# Nanobody mutations at the helical face of a bacterial methyltransferase

An arginine stood out on the surface of the target, a bacterial methyltransferase. It projected from a helix, one turn from a glutamate, at the spot where the starting nanobody's framework met two of its binding loops, CDR2 and CDR3. All structures and outcomes described here were computed from predicted complexes and their interfaces, and none was measured.

Target sequence: MADKRRFDLFADLLVTRFPQALRVYDIAGGMGKLNESLTQRGRTVTTFDLRHKHLPVKYAQRLFTLEEPCEAELVVGMHPDGATRIIIEYAARHGLGFAVVPCCSDNGMPYKPWMRHLADVARDAGFTTVEEAALPMDGRARVLLGVWR

Starting nanobody: EVQLLESGGGEVQPGGSLRLSCAASGFDIGGRNMSWYRQAPGKQREWVSYIISPDFIDYAESVKGRFTISRDNAKNTLYLQMSSLRAEDTAVYYCAKRDRSKNRSLLSPEGRVWGQGTLVTVKP

Predicted starting complex, target first:
């Protein structure tokens, strides 16, 4: 119903907060809507998803793993279907920025405590700036983002 | 002063088990990025495992399924439980704490505080 706005809003946030990150990995990016929004804003984006789609965007039909060769400057995911941990870990392993709109926790933790936990993990992993932001839409579109310097 | 003191190394038969301990002082180990590294003779120090939180733990592929990292916050001690040991696991094992310095990445050895190491020898 109103999901199209969330990808453009997230892309706006990403280009604002990461203006120098031109190459982007979009993790568990589904139908490639975030990829399209970022590409329209001048980014080179690779979407990773296991499910086969004939998408109008560049994508890798495979599981994203910590062994993926790093050709990106930013790693992102919108509701990345259980890949929130790997986004943060991959970005940390390569000294990259990340931004994620996380799903609920695996253990049933309420959303706010889960967001705080992920922020603490990111700080302890080594991100120098860790922030929580909201997209100007419904209350479920909160973004955790981290800068590695 | 931050100090890390490893212990529990020794000689073991192939397939055997050892538990390494790392007693920390000068900081609270809880909620910290702690890791194990190892260095075989003539080789570079390599990452083995880290723990950032109970749900953010990982292992090098060569040890996954055989080694378990944990910590006891009350004792301020990090552990590495090693099982199904192989000859290629022979190395000096180091406990490491991430310093808050600007390091290149999560796994890079720069910017870490190290212990003295404990030798693990898996007999042929």
């Amino acid at each position: 119903m109103a999901d199209k706005r969330r990808f453009d809003l997230f892309a706006d946030l990403l280009v604002t907060r990461f203006p120098q990150a031109l190459r982007v990995y979009d993790i568990a990016g589904g139908m490639g809507k975030l990829n399209e929004s970022l590409t329209q804003r001048g980014r080179t984006v690779t979407t990773f998803d296991l499910r086969h789609k004939h998408l109008p965007v560049k994508y890798a039909q495979r599981l994203f793993t910590l062994e993926e060769p790093c050709e990106a400057e930013l790693v992102v995911g919108m509701h990345p279907d259980g890949a929130t941990r790997i986004i943060i870990e991959y970005a940390a392993r390569h000294g990259l920025g990340f931004a994620v709109v996380p799903c609920c926790s695996d253990n049933g933790m309420p959303y706010k405590p889960w967001m705080r936990h992920l922020a603490d993990v990111a700080r302890d992993a080594g991100f120098t700036t860790v922030e929580e932001a909201a997209l100007p839409m419904d209350g479920r579109a909160r973004v955790l983002l981290g800068v590695w310097r | 002063e931050v100090q890390l003191l490893e212990s529990g190394g020794g000689e073991v038969q192939p397939g055997g088990s050892l538990r390494l301990s790392c007693a920390a002082s000068g900081f609270d180990i809880g909620g910290r990025n702690m890791s194990w590294y190892r260095q075989a003779p003539g080789k570079q120090r390599e990452w083995v495992s880290y723990i950032i939180s109970p749900d953010f733990i990982d292992y090098a592929e060569s040890v996954k399924g055989r080694f378990t990292i944990s910590r006891d916050n009350a004792k301020n001690t990090l552990y590495l439980q090693m099982s199904s040991l192989r000859a290629e696991d022979t190395a000096v094992y180091y406990c490491a704490k991430r310093d808050r310095s600007k390091n290149r990445s999560l796994l890079s050895p720069e910017g870490r505080v190290w212990g003295q190491g404990t030798l693990v020898t898996v007999k042929p």

Numbering ran sequentially along each chain and followed no antibody scheme. On the target, the arginine was Arg93 and the glutamate Glu89, with Arg85 on the same helix. A second helical stretch supplied His117, Leu118, Val121, Asp124 and Ala125. Each candidate was made from and compared with the working design, meaning the best sequence up to that point.

## Leu106Ala

Leu106Ala, in CDR3, ranked worse than the starting design. The leucine had rested against target Ala92, Arg93 and Ala125 while its backbone hydrogen-bonded to that of Ala92. With alanine, the nanobody could not be placed reliably. Alanine can make the same backbone bond, so the loss of side-chain packing was the likelier cause.

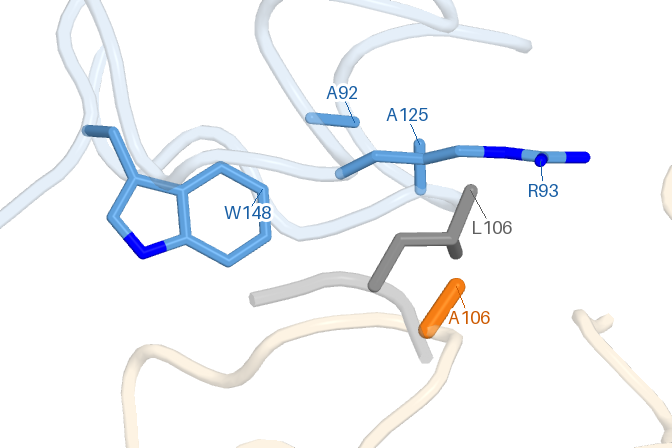
Leu106Ala laid onto the earlier pose, with the old side chain in gray, the new one in orange, and target Ala92, Arg93, Ala125 and Trp148 in blue. In every panel, a dashed line is a polar contact in that particular model; the text goes by what most predictions agree on, which may be fewer bonds.

## Tyr50Thr

In CDR2, Tyr50Thr was predicted to weaken binding. Tyrosine had formed a hydrogen bond with target Glu89, whereas the threonine candidate gave no dependable complex. Threonine also has a hydroxyl, but holds it close to the backbone, probably too far from the glutamate.

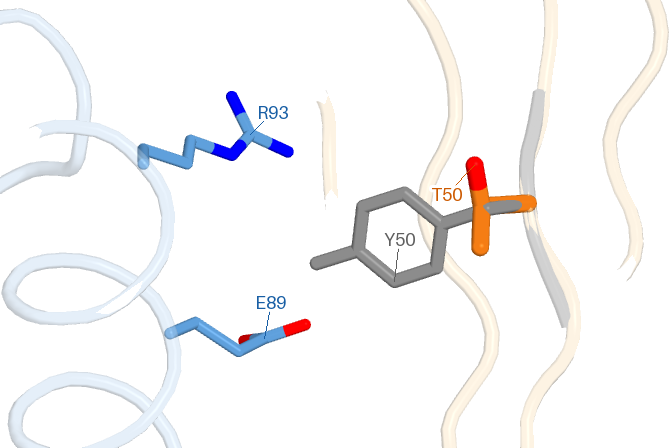
Tyr50Thr overlaid on the earlier pose beside target Glu89 and Arg93.

## Asn33Leu

The CDR1 mutation Asn33Leu was inferior by the score. Asparagine had only grazed target Asp124 and Ala125, and the leucine version had no trustworthy placement. Such light contact did not explain the result, although a larger nonpolar group may have been unwelcome beside an aspartate.

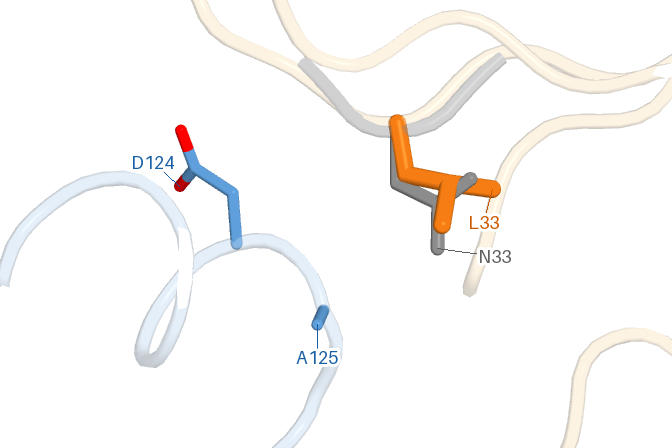
Asn33Leu superimposed on the earlier pose near target Asp124 and Ala125.

## Ile52Pro

Ile52Pro made the nanobody less likely to bind, by the model. This CDR2 isoleucine had lain against target Val121, Asp124 and Ala125, and with proline the binding geometry became uncertain. Proline offers less outward-reaching nonpolar surface and constrains the backbone, either of which could have spoiled the fit to the helix.

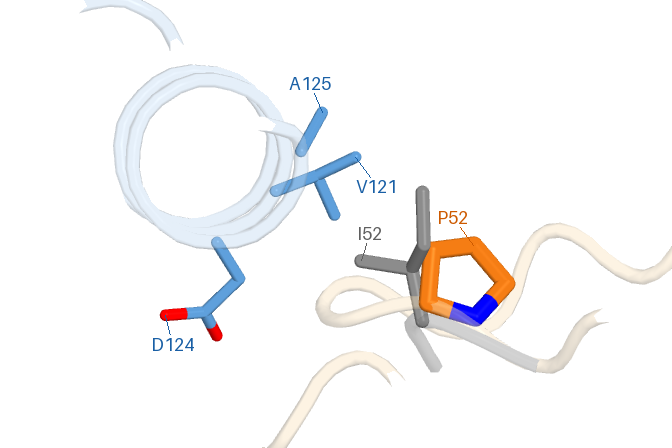
Ile52Pro set on the earlier pose with target Val121, Asp124 and Ala125.

## Arg98His

The candidate carrying Arg98His in CDR3 ranked worse. Arginine had donated a hydrogen bond to the backbone of target Asp124 and touched Gly126. No reliable arrangement emerged for histidine. Being shorter and mostly neutral, it was plausibly a poorer partner for the carbonyl groups exposed at the end of a helix.

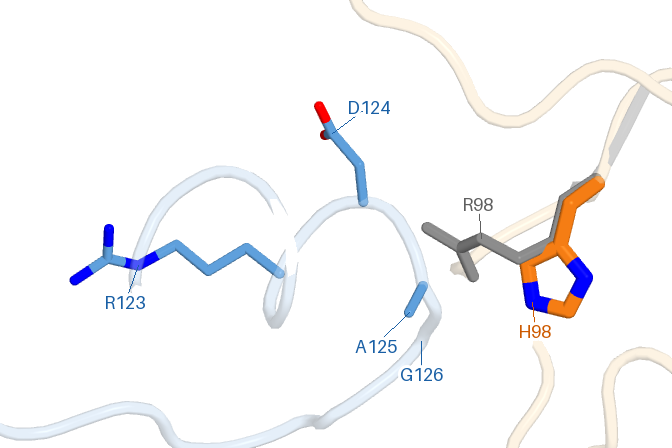
Arg98His laid onto the earlier pose alongside target Arg123, Asp124, Ala125 and Gly126.

## Tyr50Lys

Tyr50Lys was inferior to the working design by the score. In principle, lysine could have replaced the CDR2 tyrosine's hydrogen bond to target Glu89 with a salt bridge, but the prediction did not settle on a complex. A flexible, positive side chain may have been a poor substitute for a rigid ring so near target Arg93.

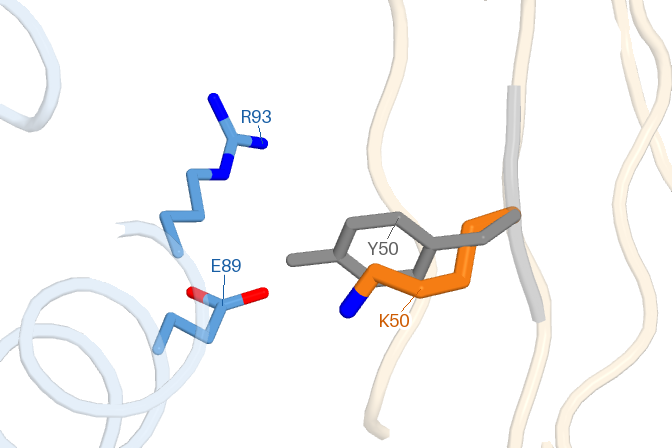
Tyr50Lys overlaid on the earlier pose with target Glu89 and Arg93.

## Tyr50Asn

Predicted binding weakened with Tyr50Asn. The original hydrogen bond from CDR2 to target Glu89 gave way to an interface too uncertain to read. An amide can donate a hydrogen bond to a carboxylate, so the shortfall suggested that tyrosine's reach or aromatic surface mattered as well.

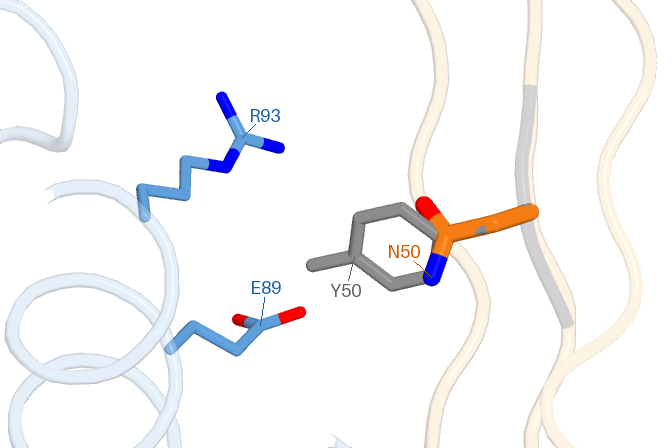
Tyr50Asn superimposed on the earlier pose next to target Glu89 and Arg93.

## Asp58Tyr

Asp58Tyr, in CDR2, ranked worse. The aspartate had occupied a mixed environment, forming a salt bridge with target Arg93 while lying close to the negative charge of Glu89. The tyrosine candidate could not be positioned with confidence. Its ring may have been too bulky for the space, though size and charge had changed together.

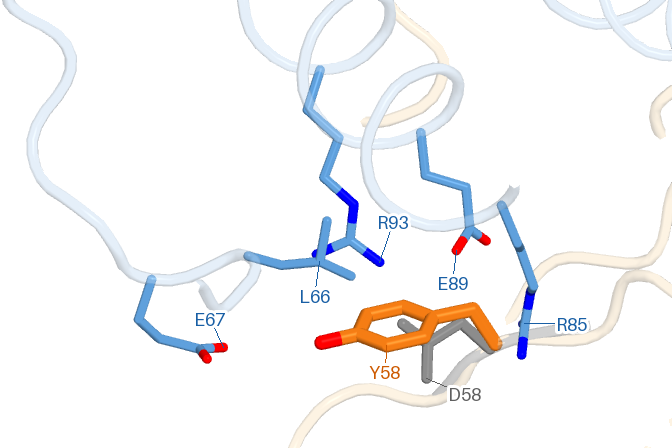
Asp58Tyr set on the earlier pose among target Leu66, Glu67, Arg85, Glu89 and Arg93.

## Leu107Gly

By the model, Leu107Gly left the nanobody less likely to bind. The CDR3 leucine had leaned on target Arg93, whose long side chain offers nonpolar surface as well as charge. Glycine yielded no credible complex, perhaps because it removed that packing and loosened the loop.

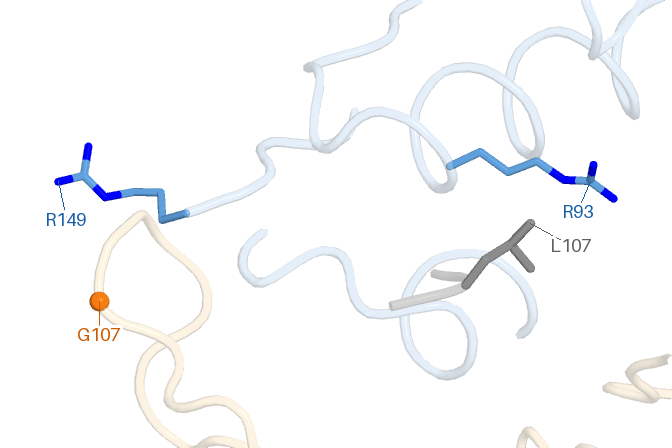
Leu107Gly laid onto the earlier pose near target Arg93 and Arg149.

## Asp58Asn

Asp58Asn ranked far better and was carried forward as the working design. This CDR2 position gave up its salt bridge with target Arg93, but the neutral amide now hydrogen-bonded to Glu89, where aspartate had faced a like charge. Elsewhere, binder Asp55 gained a salt bridge with target Arg85, and binder Arg98 lost its hydrogen bond to the backbone of target Asp124.

The likeliest reading was that turning a repulsion into a hydrogen bond outweighed the losses. Tyrosine had also removed the charge, but asparagine did so while preserving nearly the same size and shape.

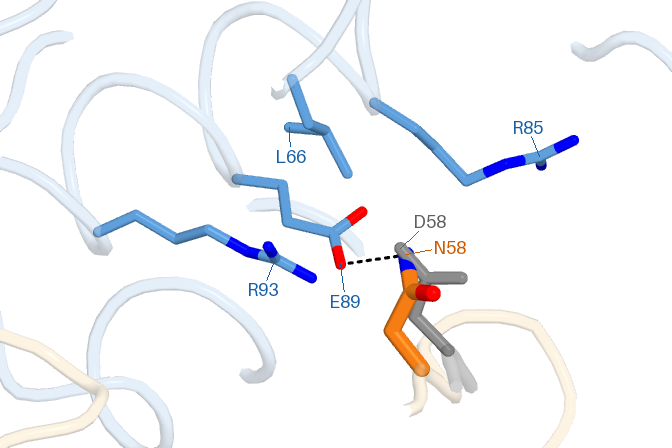
Asp58Asn with target Leu66, Arg85, Glu89 and Arg93.

## Phe56Val

Against the new working design, Phe56Val was predicted to weaken binding greatly. The CDR2 phenylalanine had spanned two helices by touching target Arg85 and Val121. Valine left the nanobody without a well-defined position. Although hydrophobic, it was probably too short to fill the same space.

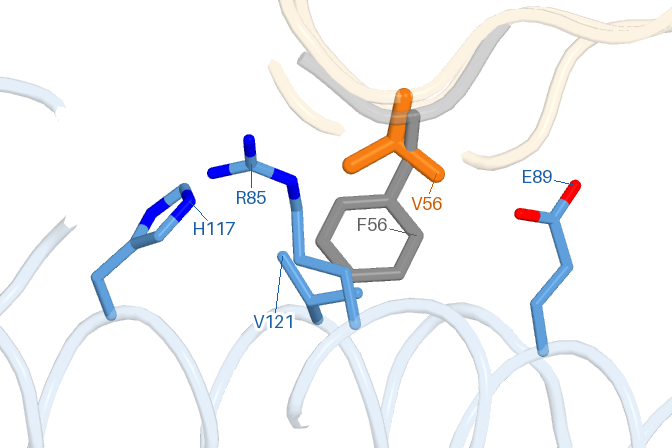
Phe56Val overlaid on the earlier pose with target Arg85, Glu89, His117 and Val121.

## Tyr50Arg

Tyr50Arg was far inferior by the score. In the working design, this CDR2 tyrosine lay against target Glu89 and hydrogen-bonded to both Glu89 and Arg93. The arginine candidate produced no interpretable interface. A tyrosine hydroxyl can both donate and accept hydrogen bonds, whereas arginine would suit the glutamate but repel Arg93. Taken with threonine, lysine and asparagine, this pointed to a need for a neutral polar group on a long, rigid support.

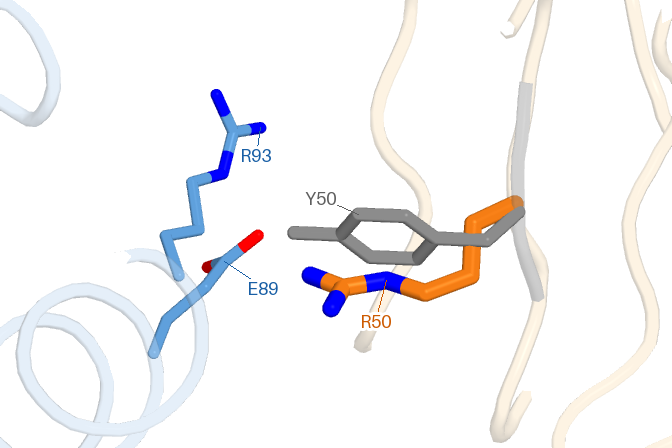
Tyr50Arg superimposed on the earlier pose beside target Glu89 and Arg93.

## Ser105Arg

The CDR3 mutation Ser105Arg was superior by the score and joined Asp58Asn in the working design. Serine had touched target Arg93 and His94 and hydrogen-bonded to the Arg93 backbone. Arginine stayed against both residues without that bond. Binder Ile52 also lost contact with target Asp124, and binder Asn103 and Arg104 lost their backbone hydrogen bonds to target Trp148.

These changes did not account for the gain. The longer side chain may have covered the end of the helix more fully, but that remained conjecture.

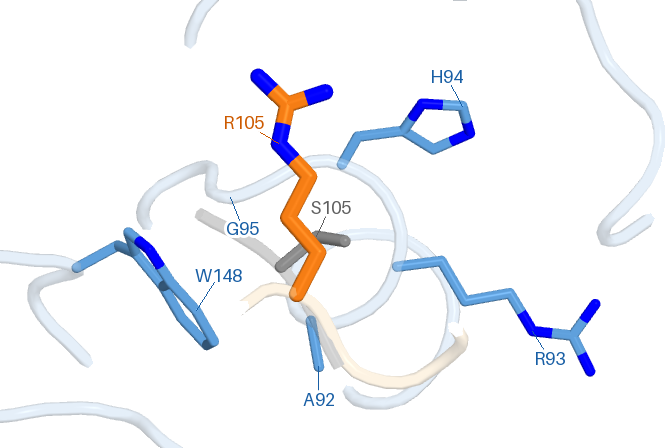
Ser105Arg with target Ala92, Arg93, His94, Gly95 and Trp148.

## Leu106Ile

Leu106Ile ranked far worse than the working design, now Asp58Asn + Ser105Arg. Isoleucine kept the CDR3 leucine's backbone hydrogen bond to target Ala92 and its packing against Ala92 and Arg93, and it added contact with Ala125. The contacts therefore offered no explanation. Together with the alanine result, the drop suggested that leucine's particular shape mattered, with its bulk branching farther from the backbone.

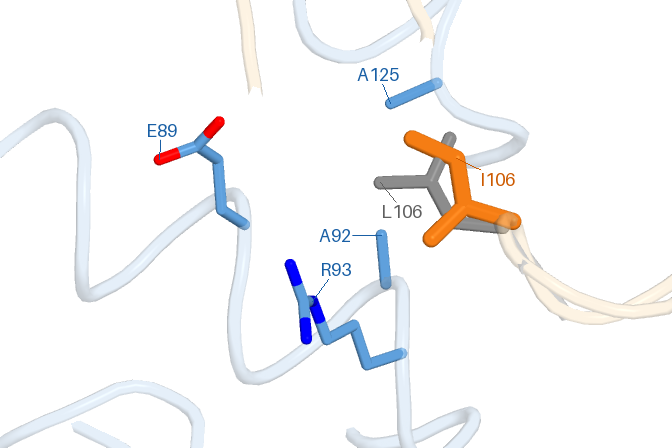
Leu106Ile beside target Glu89, Ala92, Arg93 and Ala125.

## Phe56Tyr

With Phe56Tyr, the nanobody was far less likely to bind, by the model. The CDR2 phenylalanine had nestled among target Arg85, Ile88, Glu89, Leu118 and Val121, and no secure placement was found for tyrosine. The added hydroxyl may have crowded this largely nonpolar pocket or been buried without a partner. Given the valine result, both size and nonpolar character seemed to count.

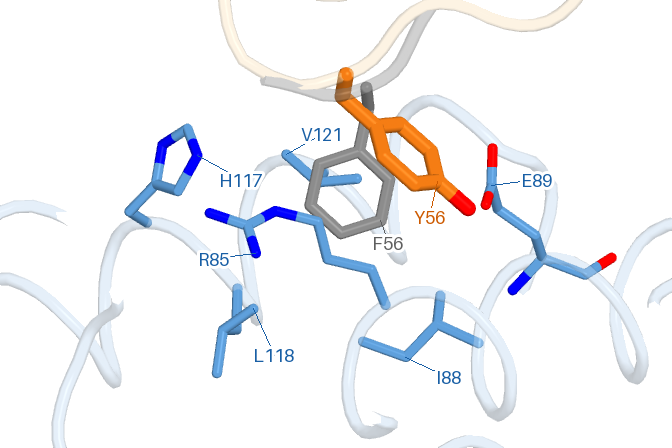
Phe56Tyr laid onto the earlier pose among target Arg85, Ile88, Glu89, His117, Leu118 and Val121.

## Leu107Gln

Leu107Gln sharply weakened predicted binding. The CDR3 leucine had rested on target Arg93, while the glutamine complex was too doubtful for contacts to be assigned. Glutamine retained much of the bulk that glycine had lacked, so the two results implied a preference for nonpolar surface at this position.

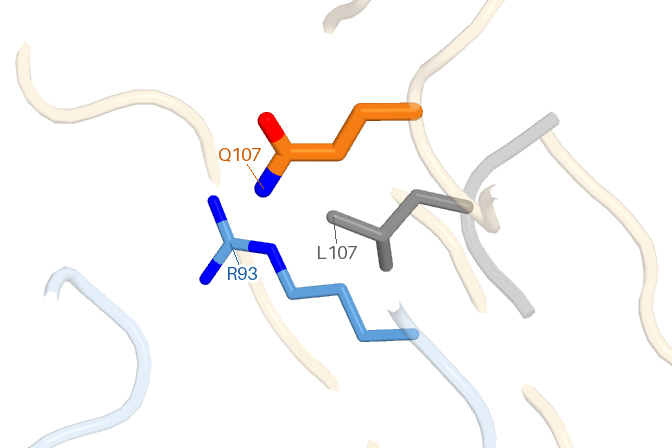
Leu107Gln next to target Arg93.

## Gly31Tyr

Gly31Tyr, in CDR1, ranked about level with the working design and was not kept. Glycine had only brushed target Asp124, and tyrosine did no more. The position appeared to lie at the rim of the interface, where a large ring could be accommodated without contributing.

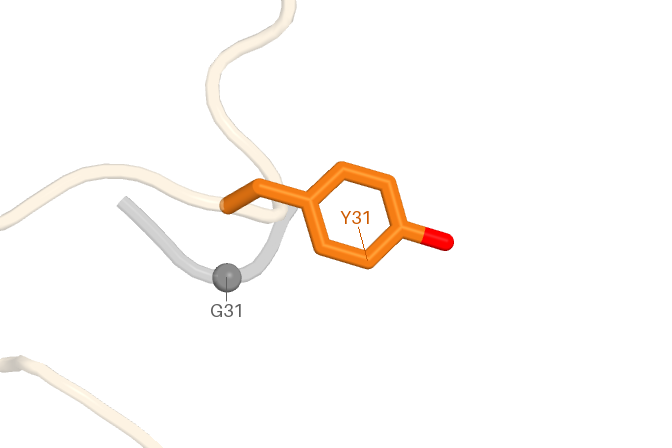
Gly31Tyr, with no target residue close enough to be drawn.

## Asp55Ile

The CDR2 mutation Asp55Ile was inferior by the score. Aspartate had touched target Arg85 and His117, forming a salt bridge with the former and a hydrogen bond with the latter. Isoleucine kept the backbone hydrogen bond to Arg85 and lay against target Trp114 and His117, but could make neither side-chain bond.

Nearby, binder Tyr50 gained a hydrogen bond to target Arg93, and binder Ser53 gained one to target His117. Binder Phe56 exchanged contact with target Ile88 for His117. These adjustments apparently did not compensate for removing a well-paired negative charge.

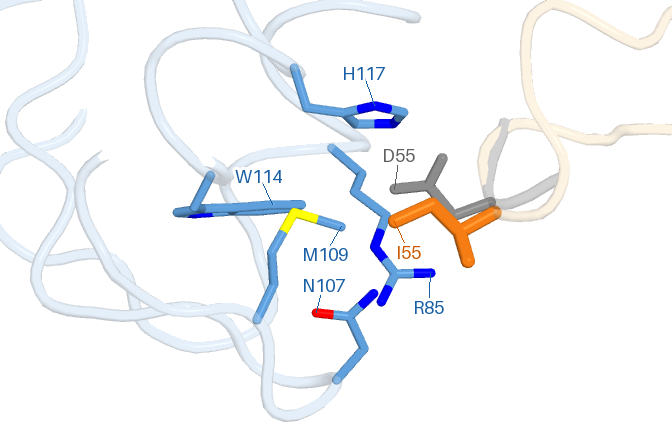
Asp55Ile with target Arg85, Asn107, Met109, Trp114 and His117.

## Asp58Asn + Ser105Arg

The best design overall was Asp58Asn + Ser105Arg. It ranked far better than the start, and its interface was predicted with moderate confidence.

Final nanobody: EVQLLESGGGEVQPGGSLRLSCAASGFDIGGRNMSWYRQAPGKQREWVSYIISPDFINYAESVKGRFTISRDNAKNTLYLQMSSLRAEDTAVYYCAKRDRSKNRRLLSPEGRVWGQGTLVTVKP

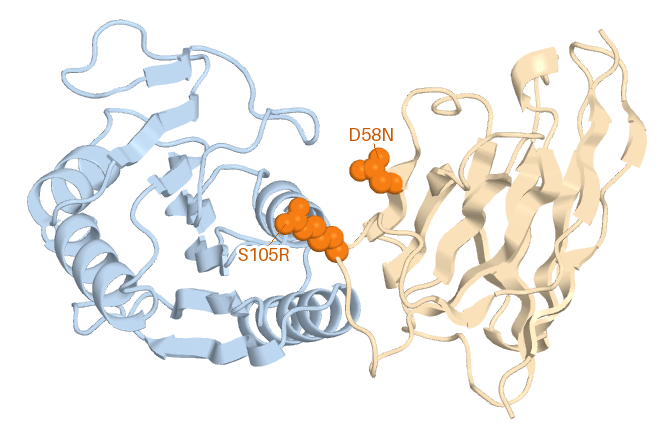
The whole final complex, with the target in pale blue, the binder in pale orange and the side chains of Asp58Asn + Ser105Arg as orange spheres.

## What the predictions favored for this target

In CDR2, the predictions favored side chains matched closely to the local charge. Binder Tyr50 and the small, neutral Asn58 suited target Glu89, while the negative Asp55 suited target Arg85 and His117. Binder Phe56 filled the nonpolar space between the helices, with Ile52 against target Val121 and Ala125.

In CDR3, they favored leucines at 106 and 107 against target Arg93, and arginine over serine at 105, for reasons the contacts left open. Polar groups surrounded target Asp124 in the final design: binder Asn33 of CDR1 and Arg98 bonded to its backbone, and binder Arg100, which was never varied, formed a salt bridge with it.

The predictions argued against a negative charge or a bulky ring at binder position 58, shorter or positive replacements for Tyr50, and the nonpolar substitutions tried at 33 and 55. They also disfavored proline at 52, histidine at 98, and smaller or more polar side chains at the hydrophobic positions. Even Phe56Tyr and Leu106Ile carried large predicted penalties, so those positions appeared to call for phenylalanine and leucine specifically.